# A nanobody against a PqqD family protein

Target, a PqqD family protein from a Leptospiraceae bacterium: MNQVMQNKAITPETIFKAGQDVSWREVDGQVVCMHLDNGEYFTLNGAAGVVWRSVLDGKNIHETAEQLKETYGIEAERAATDAQNFVRDLLESGLIEPAA

Starting nanobody: QVQLVETGGGLVQAGGSLRLSCAASGNFYGIASMGWYRQAPGKQRELVAAITSGGTINYADSVQGRFTISRDNAKNAVYLQMNSLTPEDTAVYFCNAIVYVSEKGLITASYWGQGTQVTVSS

A model of the two together, with the target as the first chain:
Amino acid sequence: MNQVMQNKAITPETIFKAGQDVSWREVDGQVVCMHLDNGEYFTLNGAAGVVWRSVLDGKNIHETAEQLKETYGIEAERAATDAQNFVRDLLESGLIEPAA
Amino acid sequence: QVQLVETGGGLVQAGGSLRLSCAASGNFYGIASMGWYRQAPGKQRELVAAITSGGTINYADSVQGRFTISRDNAKNAVYLQMNSLTPEDTAVYFCNAIVYVSEKGLITASYWGQGTQVTVSS
């Protein structure tokens, strides 16, 4: 599975935007995202929701890791790993893409 | 992407039986639930039966006692045994799966099959 977004260099300074034709809203503390072209939807809970909100606020991966550290009181290295893993999952699901 | 493939629909006389099958394939970390919905002409899609990874089963009141949902975890598949069918069961039956798309289970995705027609004649 090689897509243009997966071939771009992703760094801790990369910023993201919602994927093309992705709609989202908050429902009962969860983030629900939908691909408008096929109706597939995703539910983001806990830390995944925190990452989503951070990324959509224009924060890069480094700033998003800081948000996880502050929210959950975890070590910086773990927060960085978690932020990277969740961003990867969102990219692979087509829910976000690099902005620039 | 995840694909759901449904089989087993068709035409059957009232009082008869059918068995629907649905298998999930693609990239995911596991299945949170699978189930069956149906949509008759002019009606909204409604739940028929669903089964979670933990084994919790829900049936619509209208099918309780006549339909049995089961799963095969090795095949990522769900089955619907439909007995004592009536014309009111005529509908397109859709498979649904909710899958984990993150290792920690904090991101799930919902996928639908293309549907299989079930027609029950009197």

The target's site combines a strand (Gly39 to Leu44), the adjoining loop residue Asn45, and helical residues including Ala48, Phe86 and Leu90. The nanobody's CDR3 loop runs alongside the strand, forming backbone hydrogen bonds with Tyr41, Thr43 and Asn45. Numbering is sequential along each chain. All structures and binding effects here come from computation, not measurement.

Every mutation is in the nanobody, and each mutant is built from and compared with the incumbent, the best design so far.

## The middle of CDR3

Q: Ile107 rests against the target's Leu44 and Ala48, and Ala109 against its Phe42. What does p.Ile107Arg + p.Ala109Pro do?

A: Predicted binding is greatly reduced, and no reliable pose emerges. Arginine brings charge to a nonpolar patch and proline can disrupt strand pairing, so either could be responsible.

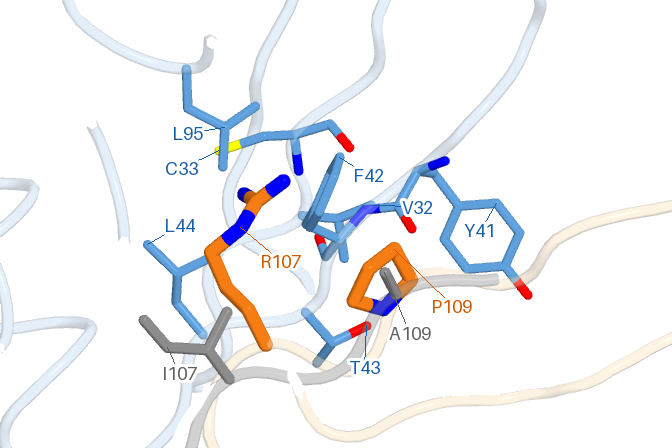
The p.Ile107Arg + p.Ala109Pro mutant overlaid on the earlier pose near Phe42 and Leu44, with old side chains gray, new ones orange and target residues blue. The close-ups each come from a single predicted structure, whose polar contacts are dashed; the text counts only contacts that most of the models share.

Q: Leu106 touches the target's Asn45 and Phe86, and bonds to Asn45 backbone to backbone. How does p.Leu106Ile fare?

A: Predicted binding is sharply reduced, leaving the pose uncertain. Isoleucine branches closer to the backbone, which may crowd that hydrogen bond.

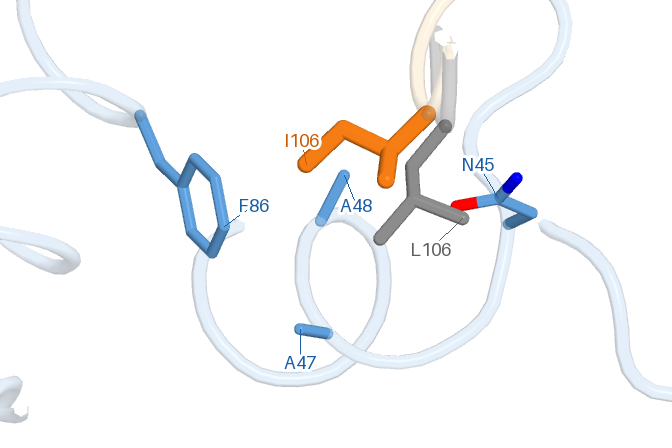
Close-up of p.Leu106Ile with target Asn45 and Phe86.

## The two flanks of CDR3

Q: Glu103 grazes the target's Asp89, Ser110 pairs with and touches its Tyr41, and Tyr111 lies against its Glu40. What follows from p.Glu103Arg + p.Ser110Trp + p.Tyr111Leu?

A: Predicted binding is improved, making this the incumbent. Trp110 keeps the Tyr41 contacts and adds Thr43, Leu111 still meets Glu40, and Arg103 only grazes Asp89. Ser102 gains the target's Phe86 and Asp89, and Ile107 its Leu90. Broader packing and one less acid near Asp89 may help, but this mutant cannot apportion credit.

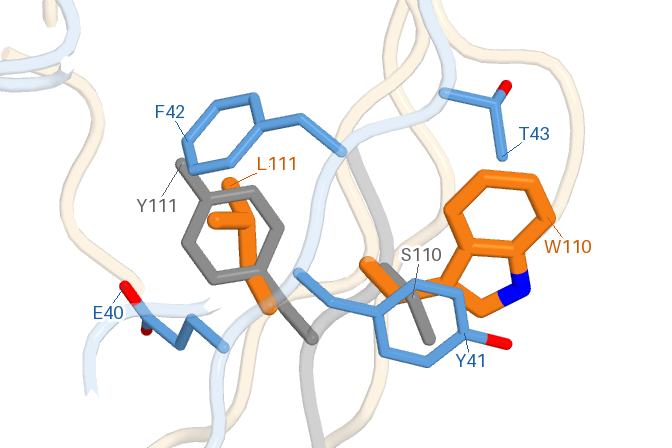
Close-up of p.Ser110Trp + p.Tyr111Leu with target Glu40 to Thr43.

Q: Trp110 covers the target's Tyr41 and Thr43. What about p.Trp110Tyr?

A: Predicted binding is reduced. Tyrosine keeps both contacts and the backbone bond, though Ser102 loses the target's Asp89. The smaller ring probably buries less surface.

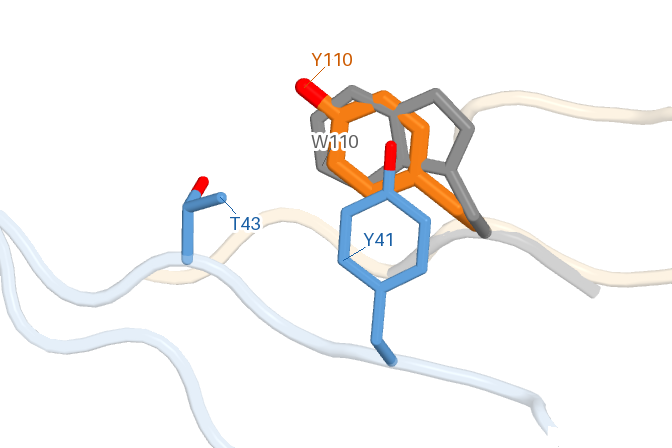
Close-up of p.Trp110Tyr with target Tyr41 and Thr43.

Q: Leu111 sits against the target's Glu40. What is the effect of p.Leu111Phe?

A: Predicted binding is strongly reduced. Phe111 still touches Glu40, but the nanobody's Trp112 loses its backbone hydrogen bond to that residue, and Trp110 leaves the target's Thr43. A rigid ring may displace its neighbours.

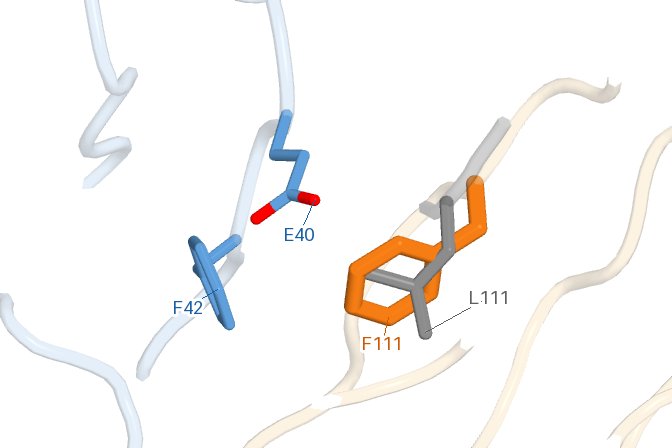
Close-up of p.Leu111Phe with target Glu40 and Phe42.

Q: Ser102 contacts the target's Phe86 and Asp89. How does p.Ser102Thr compare?

A: Predicted binding is essentially unchanged, and the incumbent stays. Thr102 only brushes Asp89 and Ile107 loses the target's Leu90, while Lys104 moves away from its like-charged Arg78. These effects may offset each other.

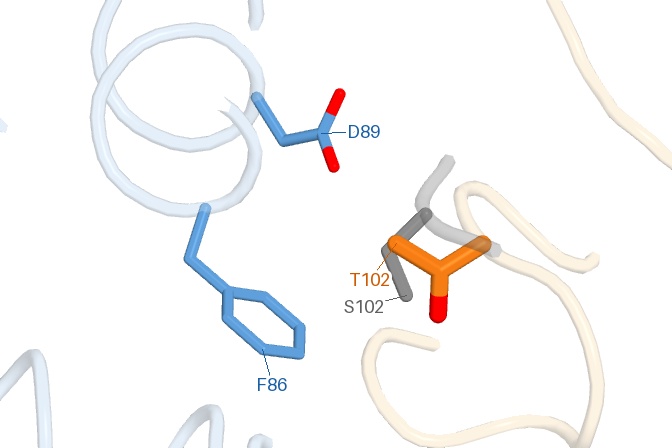
Close-up of p.Ser102Thr with target Phe86 and Asp89.

Q: Trp110 meets the target's Tyr41 through both backbone and side chain, and also touches Thr43. What happens with p.Trp110Gly?

A: The result is much reduced predicted binding. Gly110 keeps only the backbone bond, Ser102 loses the target's Phe86, and Trp112 loses its bond to Glu40. Lost packing and extra flexibility probably loosen the strand.

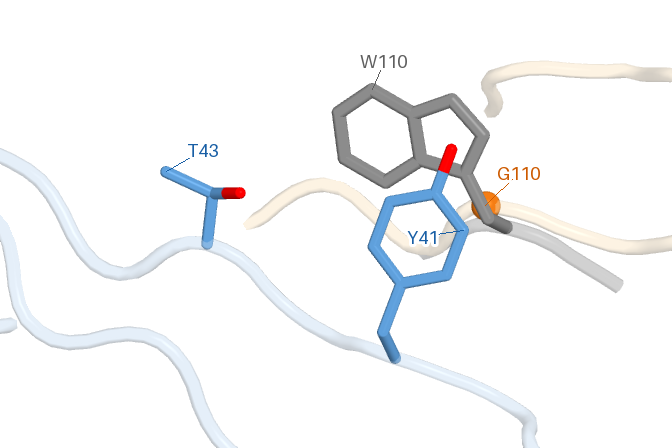
Close-up of p.Trp110Gly with target Tyr41 and Thr43.

Q: Leu111, against the target's Glu40, began as tyrosine. What does the reversion p.Leu111Tyr do?

A: Predicted binding is greatly reduced. As with phenylalanine, the ring touches Glu40, but Trp112's bond to Glu40 and Trp110's contact with Thr43 disappear. This suggests that leucine contributed to the earlier triple mutant's gain.

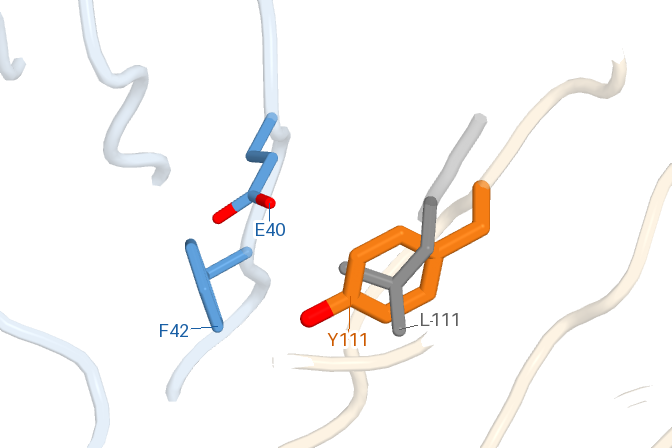
Close-up of p.Leu111Tyr with target Glu40 and Phe42.

Q: Lys104 lies near the target's Arg78, also positively charged. What comes of p.Lys104Pro?

A: Predicted binding is improved, and this mutant becomes the incumbent. Pro104 has no lasting target contact. Val101 gains the target's Asp89, while Ser102 slips back from Phe86 and Asp89, and Leu106 loses its packing against Asn45. Relieved repulsion or a stiffer loop could explain the gain.

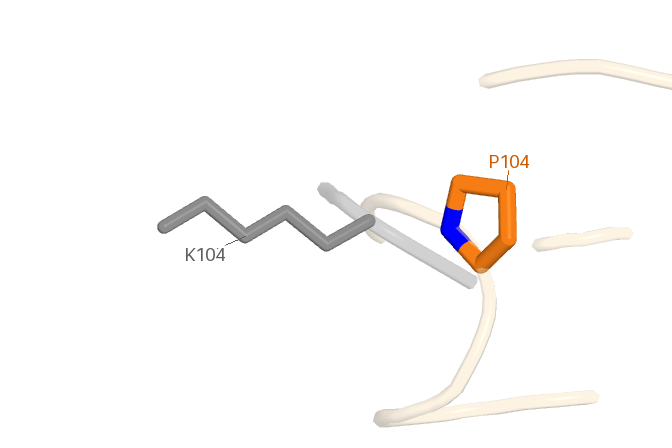
Close-up of p.Lys104Pro, with the old binder overlaid on the new pose and no target residue near enough to draw.

## CDR3 along the strand and helices

Q: Leu106 touches the target's Phe86, and Ile107 its Leu44, Ala48 and Phe86. The backbones of Leu106 and Thr108 pair with Asn45 and Thr43. How does p.Leu106Asn + p.Ile107Phe + p.Thr108Asn fare?

A: Predicted binding is sharply reduced. Both backbone bonds survive, Asn106 still meets Phe86, and Asn108 adds a hydrogen bond to Thr43. Phe107 keeps Leu44 but trades Ala48 and Phe86 for Phe42, Asp89, Leu90 and Leu95, while Val101 loses Phe42. Despite the added contacts, the ring may fit badly, or polar Asn106 may suit Phe86 poorly.

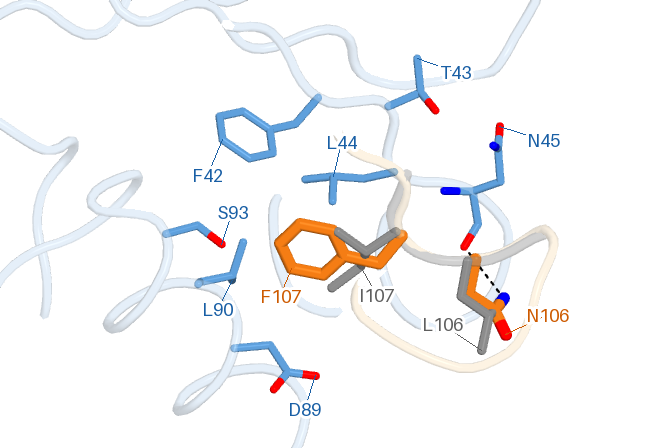
Close-up of p.Leu106Asn + p.Ile107Phe with target Phe42, Leu44, Asn45 and Leu90.

Q: Ser102 skims the target's Phe86 and Asp89, Leu106 meets Asn45 and Phe86, and Ile107 meets Leu44, Ala48 and Phe86. What about p.Ser102Leu + p.Leu106Ile + p.Ile107Leu?

A: Predicted binding is heavily reduced, with no dependable placement on the target. Ile106 was damaging alone and may be sufficient cause, so the other mutations cannot be judged.

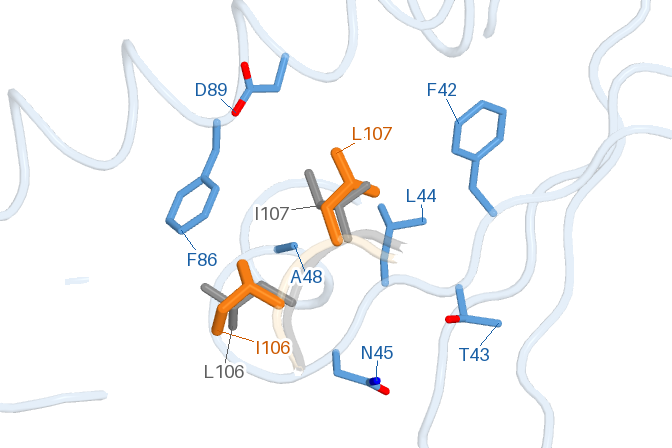
Close-up of p.Leu106Ile + p.Ile107Leu with target Leu44, Asn45, Ala48 and Phe86.

Q: Leu106 lies by the target's Asn45 and Phe86, and Ala109 against its Phe42. What does p.Leu106Trp + p.Ala109Ile do?

A: This pair leaves predicted binding greatly reduced and the pose unresolved. Both side chains grow, and either might overfill its space.

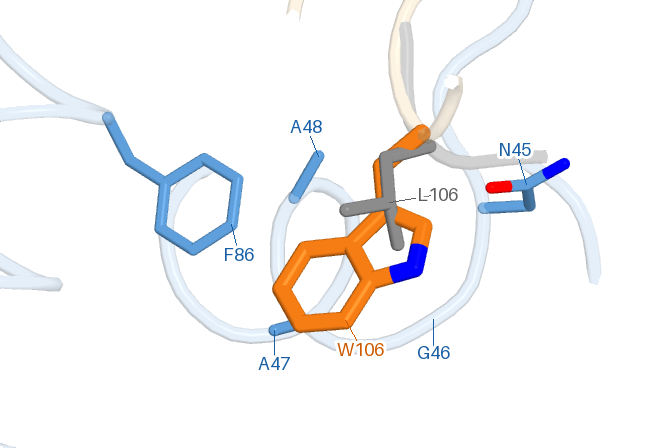
Close-up of p.Leu106Trp with target Asn45, Ala47 and Phe86.

Q: Leu111 still touches the target's Glu40. How does p.Leu111Tyr behave with Pro104 present?

A: Again predicted binding is strongly reduced, this time without a trustworthy pose. The ring seems unsuitable in either background.

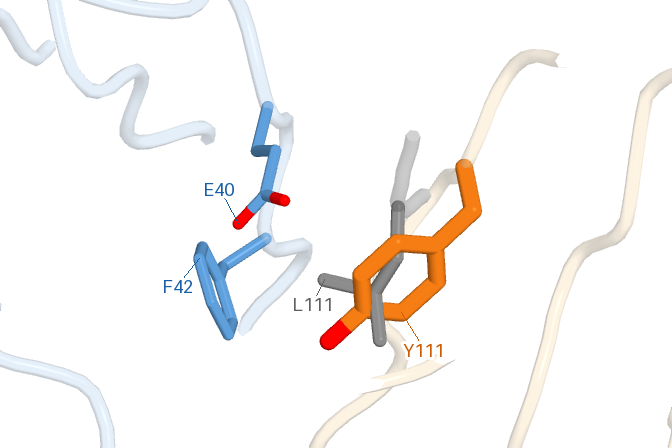
Close-up of p.Leu111Tyr with target Glu40 and Phe42.

Q: Ala109 sets its methyl group against the target's Phe42. What follows from p.Ala109Leu?

A: Predicted binding is much reduced. Leu109 touches both Phe42 and Glu40, and Thr108 gains a hydrogen bond to Thr43, but Trp112 loses its backbone bond to Glu40. The extra bulk probably pries apart that end of the pairing.

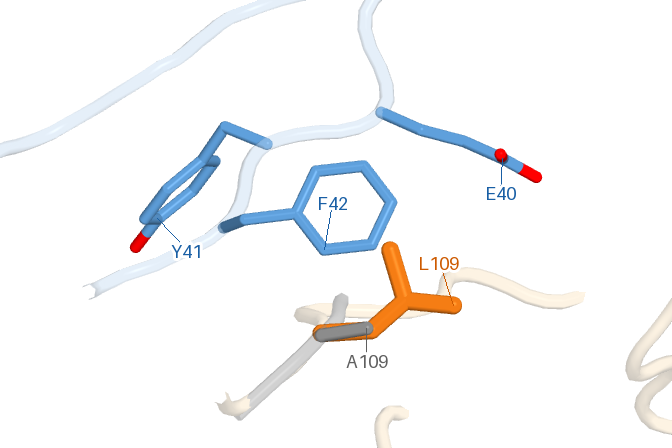
Close-up of p.Ala109Leu with target Glu40, Tyr41 and Phe42.

Q: Ile107 spans the target's Leu44, Ala48 and Phe86. What is the effect of p.Ile107Val?

A: Predicted binding is reduced. One carbon shorter, valine reaches only Leu44, probably leaving this hydrophobic patch underfilled.

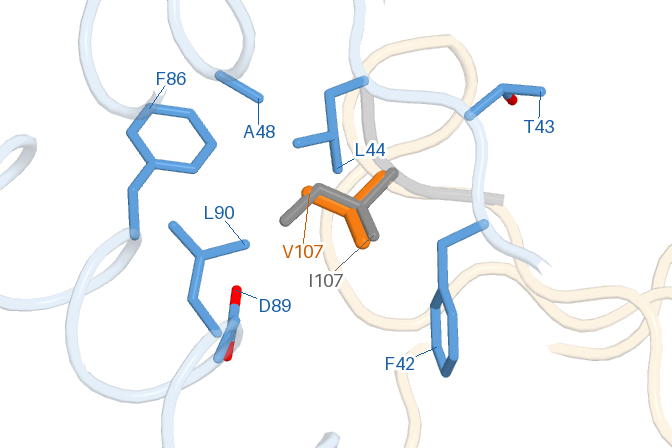
Close-up of p.Ile107Val with target Leu44, Ala48 and Phe86.

Q: The nanobody's Ala32, in CDR1, has no persistent target contact, while Leu106 meets the target's Asn45 and Phe86. How does p.Ala32Val + p.Leu106Phe compare?

A: With improved predicted binding, it becomes the incumbent. Phe106 keeps the Asn45 bond and Phe86 contact and adds Ala47. Arg103 forms a salt bridge with the target's Asp82, Ile107 regains Leu90, and Ser102 replaces Val101 against Asp89. The flat ring plausibly suits this nonpolar surface. Val32 makes no steady contact, though an indirect contribution cannot be excluded.

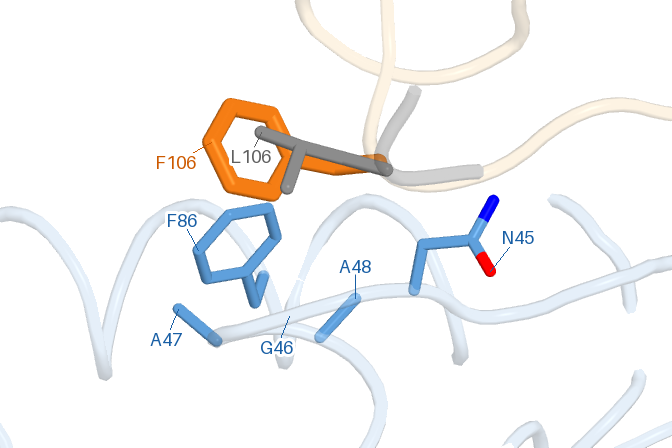
Close-up of p.Leu106Phe with target Asn45, Ala47 and Phe86.

Q: Ile107 now touches the target's Leu44, Ala48 and Leu90, and Ala109 its Phe42. What happens with p.Ile107Trp + p.Ala109Val?

A: Predicted binding is sharply reduced, and no convincing pose is found. Crowding at either position is plausible.

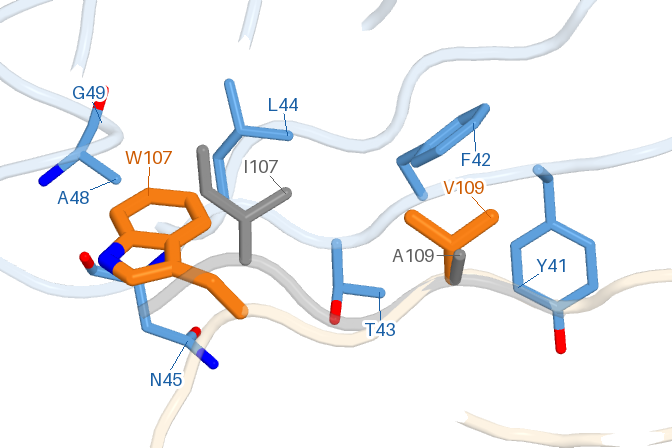
The p.Ile107Trp + p.Ala109Val mutant overlaid on the earlier pose near target Phe42, Leu44 and Ala48.

## The whole interface

The best design carries p.Ala32Val + p.Glu103Arg + p.Lys104Pro + p.Leu106Phe + p.Ser110Trp + p.Tyr111Leu. Its predicted binding is greatly improved over the start, and its interface is modelled with confidence.

Final sequence: QVQLVETGGGLVQAGGSLRLSCAASGNFYGIVSMGWYRQAPGKQRELVAAITSGGTINYADSVQGRFTISRDNAKNAVYLQMNSLTPEDTAVYFCNAIVYVSRPGFITAWLWGQGTQVTVSS

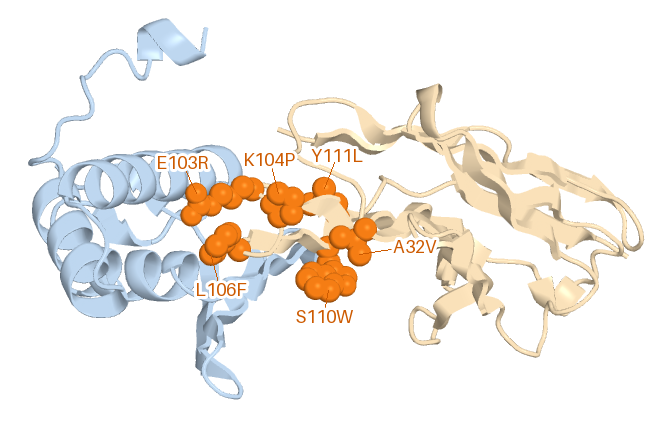
The final complex, with the target pale blue, the nanobody pale orange and side chains that differ from the start as orange spheres.

The predictions favor a CDR3 that pairs with the target's strand, with nanobody positions 106, 108, 110 and 112 hydrogen bonding to Asn45, Thr43, Tyr41 and Glu40.

Along that strand, they favor a large aromatic side chain at 110 over Tyr41, tryptophan ahead of tyrosine and far ahead of glycine. Position 109 appears to need something small against Phe42, since every mutant replacing alanine fares badly, although only leucine is tested alone. At 111, beside Glu40, leucine is preferred and aromatic rings are best avoided.

Toward the helices, isoleucine at 107 fits Leu44, Ala48 and Leu90. Valine seems too short, and bulkier residues appear only in combinations that fare poorly. At 106, leucine or phenylalanine suits Phe86, while isoleucine does not. Proline is favored over lysine at 104, which removes a charge from near Arg78. Arg103 can pair with Asp82, though it too lies near Arg78 and is never tested alone. Extra contacts bring no predicted benefit in these mutants when the backbone pairing is disturbed.